Designing a nanobody against Baculoviral IAP repeat-containing protein 5

The target was isoform 2 of Baculoviral IAP repeat-containing protein 5.

Target sequence: MGAPALPQIWQLYLKNYRIATFKNWPFLEDCACTPERMAEAGFIHCPTENEPDLAQCFFCFKELEGWEPDDNPIEEHRKHSPGCAFLTVKKQMEELTVSEFLKLDRQRAKNKIVCMIENKD

Starting nanobody, numbered sequentially along the chain: EVQLVESGGGVVQPGGSLRLSCAASGFTFSDYDMYWYRQAAGIERELIASIFFDGTIDYADSVKGRFTISRDNSENTMYLQMNSLRAEDTGLYYCVKLVATERPRRGLDLGLHWGQGTLVTVSS

In silico complex, binder last:
Amino acid sequence: MGAPALPQIWQLYLKNYRIATFKNWPFLEDCACTPERMAEAGFIHCPTENEPDLAQCFFCFKELEGWEPDDNPIEEHRKHSPGCAFLTVKKQMEELTVSEFLKLDRQRAKNKIVCMIENKD
Amino acid sequence: EVQLVESGGGVVQPGGSLRLSCAASGFTFSDYDMYWYRQAAGIERELIASIFFDGTIDYADSVKGRFTISRDNSENTMYLQMNSLRAEDTGLYYCVKLVATERPRRGLDLGLHWGQGTLVTVSS
Repeated sequence: MGAPALPQIWQLYLKNYRIATFKNWPFLEDCACTPERMAEAGFIHCPTENEPDLAQCFFCFKELEGWEPDDNPIEEHRKHSPGCAFLTVKKQMEELTVSEFLKLDRQRAKNKIVCMIENKD
Repeated sequence: EVQLVESGGGVVQPGGSLRLSCAASGFTFSDYDMYWYRQAAGIERELIASIFFDGTIDYADSVKGRFTISRDNSENTMYLQMNSLRAEDTGLYYCVKLVATERPRRGLDLGLHWGQGTLVTVSS
């Protein structure tokens, strides 16, 4: 058992759940790309054997690796995925109406479709 | 087993119309969002229309005002009415739905079901 009360894909809308994905992340202190700052920018940690610092935006699914301590996660996100609607949201997720949240989640679903189409090979 | 079967493609002159169908089986059709995407020769794949389970509809800017997505849940069928067709609309059209799967390592991971596509050719 152990299923959360909130579906896992919706949990990632909350920064604390994104922060929790960063395990063995090398940039913990005195860096611009700490787990908190990575999560603030929408990233989750998705390490693989060959890509231990792979991070993916939970909303647009853009994957970035090769992080350096002075990288600004929000600026790297905007640079590599300028159309990501998560970057323009001004409210905390807890402050969204149901209608506003569903609009975002419909865009996220479309983003997932596009990601899967582009990577189906 | 999930199946999605596209039909209705063909050859049409610029300014013409076609109606595509996507017959679905193997799942509870009314519970799922459904999508149309296309791939034109030499052009990237494009998500062009979405119809969500609650009836909400979205279009890509490239087709807005010309294409109309709809669904008939009693017939398990989604449609795409394409009007004012242009040469740029030439391509393979696929209907798509998401697959929800759970993976032990990374939590919920989503895949796709899609059909074989139906070819639309717009030529003068």

None of these binders was made or assayed, so every structure and binding effect below is a prediction.

The first mutant combined Tyr35Met in CDR1 with Leu108Val and Gly111Val in CDR3, and it ranked far worse than the starting design, which remained the reference, meaning the best design so far. Originally, binder Tyr35 had rested on target Ile113 and binder Leu108 on target Ile9, while Gly111 had grazed target Met116. The mutant could not be placed reliably on the target, and no single mutation could be blamed.

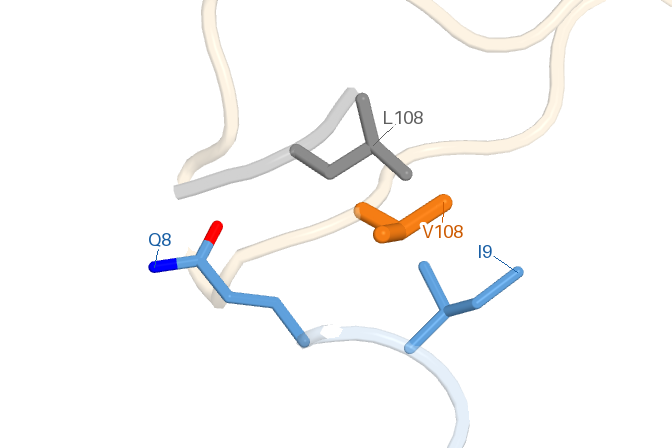
Leu108Val overlaid on the reference pose near target Gln8 and Ile9, with the old side chain gray, the new one orange and target residues blue. Only one of the repeated predictions is pictured each time, with dashes for its possible hydrogen bonds; the discussion ignores those that don't recur across predictions.

Tyr35Lys, on its own, was predicted to bind far more weakly than the reference. The tyrosine's contact with target Ile113 gave way to a complex with no dependable geometry. A flexible, charged lysine was probably a poor substitute for an aromatic ring against this hydrophobic part of a helix.

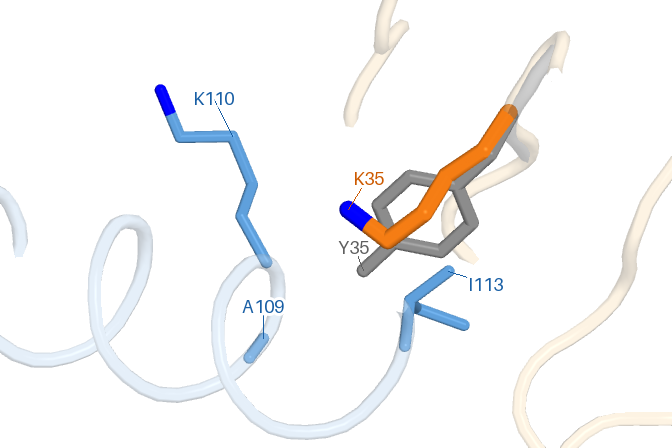
Tyr35Lys overlaid on the reference pose, with target Ala109, Lys110 and Ile113.

Asp109Glu in CDR3 made the modelled interaction much weaker. The aspartate had only brushed target Lys112, and with glutamate no convincing binding mode emerged. The mutation kept the charge and added just one methylene, so the contacts did not explain so large a loss.

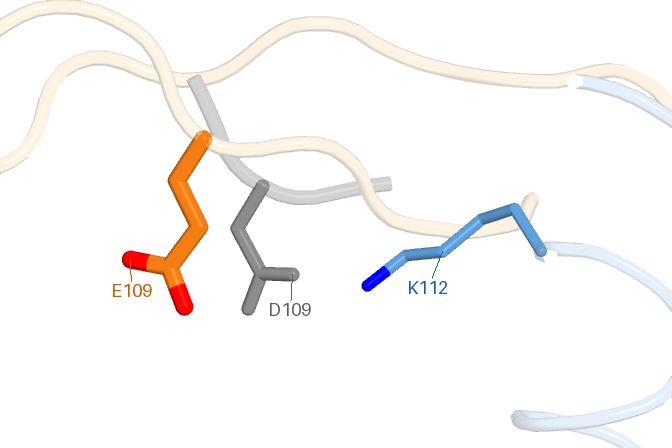
Asp109Glu beside target Lys112.

The CDR3 mutant carrying Leu98Gly, Gly107Arg and Leu108Arg ranked far worse. Binder Leu98 and Leu108 had lain against target Ile113 and Ile9 respectively, with Gly107 just reaching target Gln8, but the mutant's position on the target was uncertain. Losing two hydrophobic side chains and adding two bulky positive ones could both have contributed.

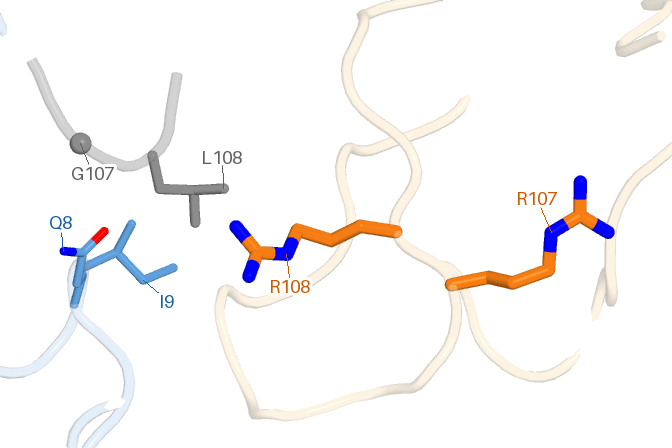
Leu108Arg and Gly107Arg overlaid on the reference pose, with target Gln8 and Ile9.

Arg106Phe in the binder's CDR3 was expected to enhance affinity, and this mutant became the reference. The arginine had made a hydrogen bond to the backbone of target Pro47, whereas the phenylalanine settled against Thr21 in a target helix. This suggested that burying a nonpolar ring was worth more here than a hydrogen bond for which water also competes.

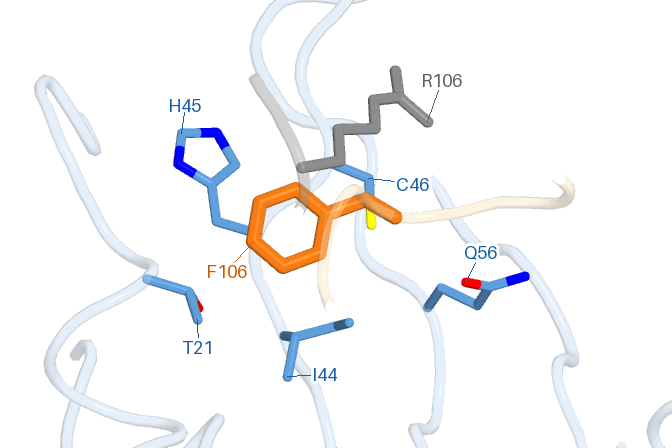
Arg106Phe in the mutant's pose, with target Thr21, Ile44, His45, Cys46 and Gln56.

Thr56Glu in CDR2 left the ranking about the same and was not kept. Both side chains leaned on target Arg106, and the glutamate gained no salt bridge despite its complementary charge. Elsewhere, binder Phe106 lost its contact with target Thr21 at no evident net cost.

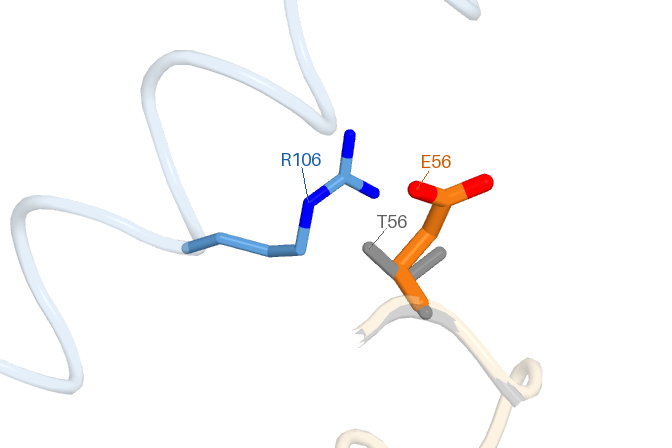
Thr56Glu beside target Arg106.

With Asp58Tyr, also in CDR2, the nanobody was predicted to bind more weakly. The aspartate had sat against target Lys110 and formed a salt bridge with it. The tyrosine found no lasting partner, and the nanobody adopted a different pose, so the charge pair had probably helped to orient it.

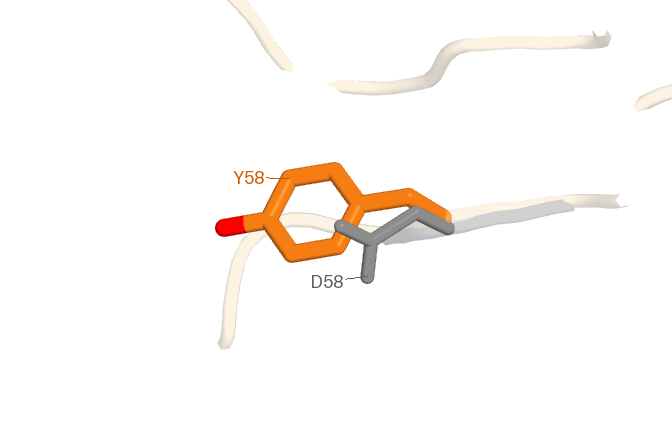
Asp58Tyr in the mutant's pose, with no target residue near enough to draw.

Pro104His in CDR3 made no appreciable difference to the modelled interaction, and the reference stood. Proline and histidine alike only skimmed target Gln8, consistent with a peripheral position where neither side chain contributed much.

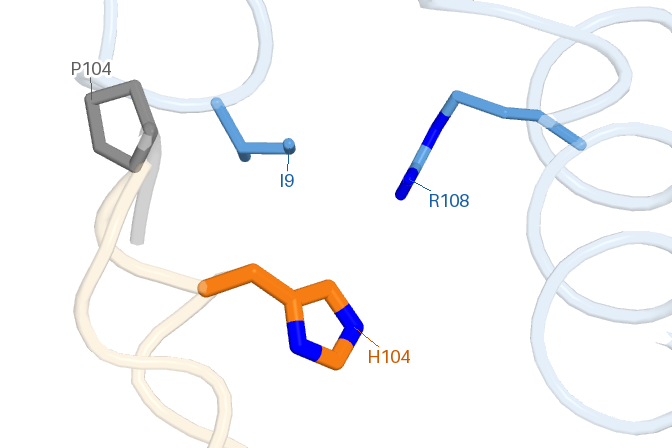
Pro104His in the mutant's pose, with target Ile9 and Arg108.

Tyr32Asp in CDR1 ranked better and joined Arg106Phe in the reference. Neither residue at position 32 held a persistent contact with the target. The pose shifted, however, bringing binder Leu98 against target Ala109, binder Arg105 against target Pro47 and binder Leu108 against target Gln8. The benefit therefore seemed indirect, perhaps arising from the way CDR3 was seated.

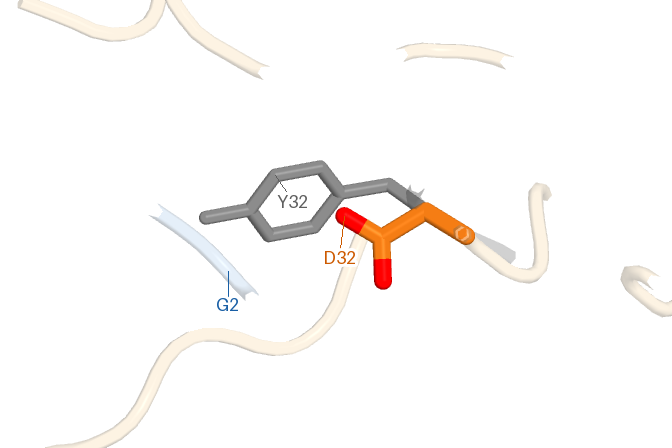
Tyr32Asp with target Gly2.

The neighbouring mutation Asp33Asn was expected to reduce affinity, and the mutant was set aside. Position 33 had no stable target partner before or after, but binder Val96 lost its packing against target Ile113. That loss may have mattered, although the contacts did not reveal how removing the charge brought it about.

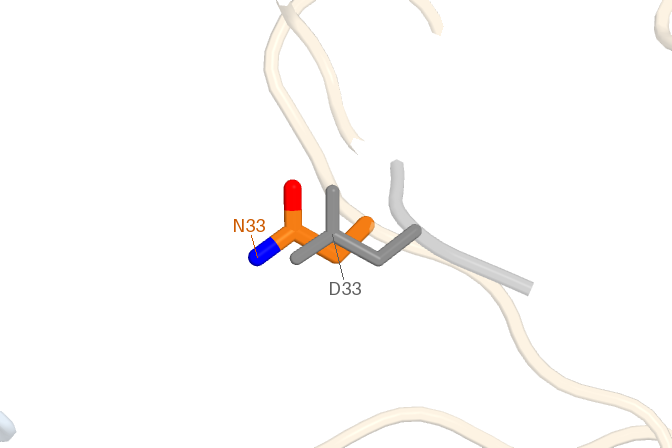
Asp33Asn, with no target residue within drawing range.

The next mutant combined Asp33Asn with Leu108Phe and Leu112Val in CDR3, and it was predicted to bind more tightly. All three mutations entered the reference. Asn33 still did not engage the target, and binder Phe108 lay on target Gln8 as the leucine had. Binder Val112 kept the leucine's contact with target Met116 and added one with target Lys112, whose long hydrocarbon stem can accommodate a nonpolar neighbour.

The pose also moved. Binder Arg103 now rested on target Thr21 and hydrogen-bonded to the backbone of target His45. In exchange, binder Phe106 left target Ile44 and Cys46, and binder Arg105 left target Pro47 and approached the like charge of target Lys23. Since Asp33Asn alone had ranked worse, the gain presumably depended on one or both CDR3 mutations, but their shares could not be separated.

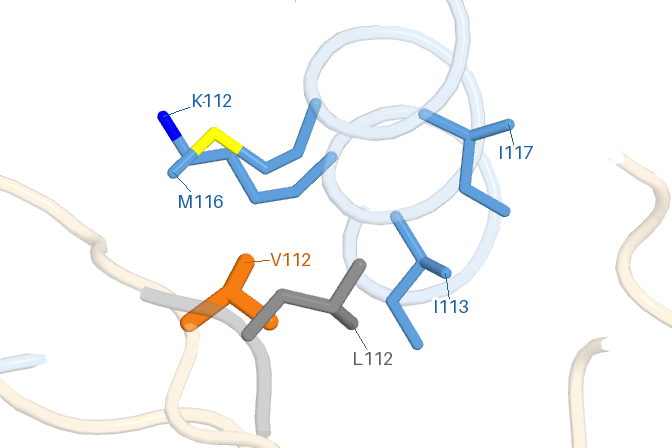
Leu112Val with target Lys112, Ile113, Met116 and Ile117.

Thr56Glu, made this time on the new reference, again ranked about level and was not adopted. Glutamate lay against target Arg106 just as threonine did. On two backgrounds, then, placing an opposite charge nearby had not been enough to improve predicted affinity.

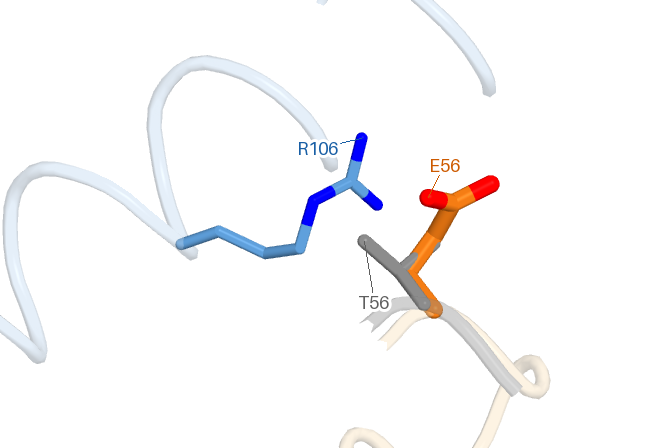
Thr56Glu next to target Arg106.

Gly107Arg in CDR3, alone, weakened the modelled interaction greatly. The glycine had made a glancing contact with target Gln11, while the arginine found nothing to hold consistently. Binder Arg103 lost both target Thr21 and His45, and binder Arg105 moved away from target Lys23. Glycine permits backbone shapes that other residues resist, so the loop may have needed its flexibility or its small size.

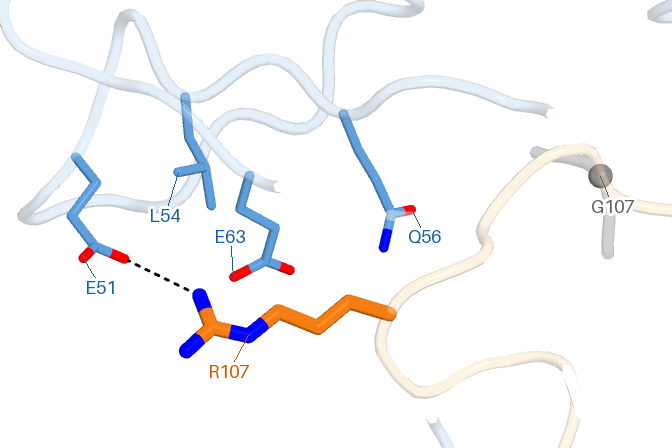
Gly107Arg in the mutant's pose, with target Glu51, Leu54, Gln56 and Glu63.

Phe52Tyr in CDR2, together with Thr101Glu and Leu110Trp in CDR3, ranked worse. Binder position 52 stayed on target Arg106, and position 101 had no firm contact in either form. Binder Leu110 had nestled among target Ile9, Arg108 and Lys112, with a backbone hydrogen bond to that lysine. Tryptophan kept those neighbours and added target Ala109, but lost the hydrogen bond. Binder Asp109 gained a salt bridge to target Lys112, and binder Arg105 traded target Lys23 for Pro47, while binder Arg103 let go of target Thr21 and His45. The losses apparently outweighed the new contacts, though the responsible mutation was not isolated.

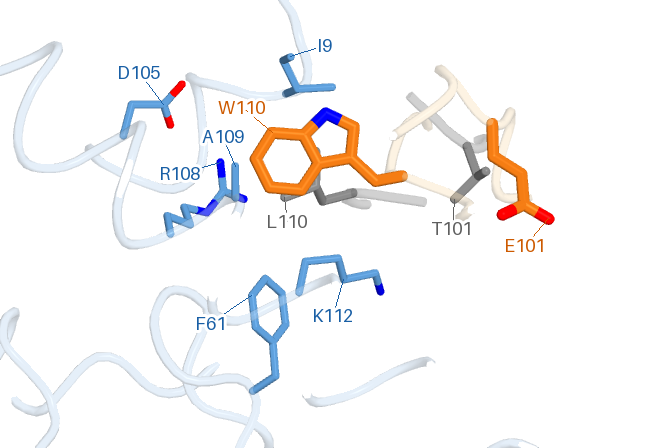
Leu110Trp and Thr101Glu with target Ile9, Phe61, Asp105, Arg108, Ala109 and Lys112.

Leu110Gln was expected to reduce affinity, leaving the reference unchanged. The leucine's packing against target Ile9, Arg108 and Lys112 and its backbone hydrogen bond were replaced by a hydrogen bond to target Arg108. As the pose shifted, binder Arg45 gained a salt bridge to target Asp121, and binder Leu47 and Phe52 met target Val114 and Lys110 respectively. However, binder Phe53 parted from target Leu102, and binder Arg103 from target Thr21 and His45. A polar amide probably suited the hydrocarbon surfaces at this site less well than leucine.

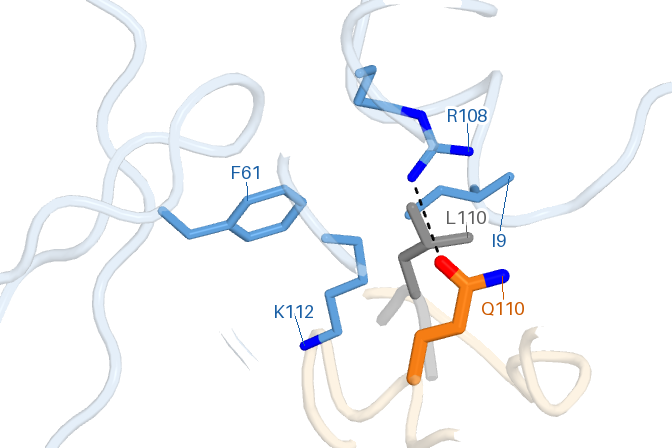
Leu110Gln with target Ile9, Phe61, Arg108 and Lys112.

The best design overall carried Tyr32Asp, Asp33Asn, Arg106Phe, Leu108Phe and Leu112Val. It ranked far better than the starting nanobody, and its interface was predicted with moderate confidence.

Final sequence: EVQLVESGGGVVQPGGSLRLSCAASGFTFSDDNMYWYRQAAGIERELIASIFFDGTIDYADSVKGRFTISRDNSENTMYLQMNSLRAEDTGLYYCVKLVATERPRFGFDLGVHWGQGTLVTVSS

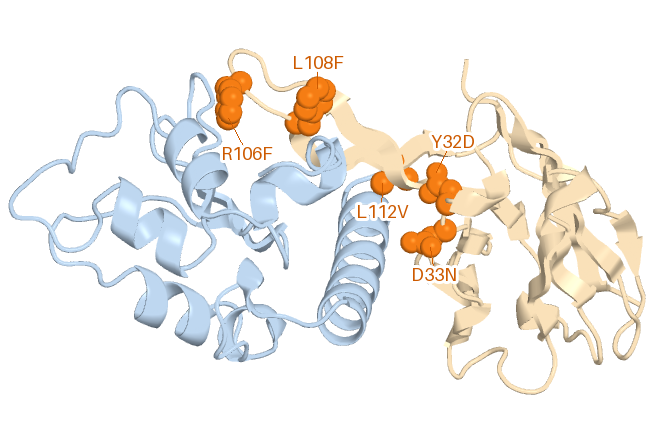
The whole final complex, with the target pale blue, the binder pale orange and the side chains that differ from the start as orange spheres.

The predictions favored a binder that covered the target's helical Ala109, Ile113, Met116 and Ile117 with aromatic and aliphatic side chains, supplied here by Tyr35, Val96, Leu98 and Val112 and by framework Tyr37, Leu47 and Trp114. Binder Arg45 added hydrogen bonds to the backbone of target Ile117 and Lys120. In CDR2, the acidic Asp54 and Asp58 paired with target Arg106 and Lys110 respectively, while position 56 accepted either threonine or glutamate.

In CDR3, they favored phenylalanine over arginine at 106, where the ring ended up against target Tyr17 and Ala20, along with glycine at 107, aspartate at 109 and leucine at 110. Binder Phe108 and Val112 were supported only as part of a combination. The hold of binder Arg103 on target Thr21 and His45 also seemed worth preserving, since every mutant that lost it ranked worse. The changes to avoid in the binder, according to the predictions, were lysine in place of the ring at 35, tyrosine in place of the acid at 58, arginine at 107, a longer acid at 109 and a polar amide at 110.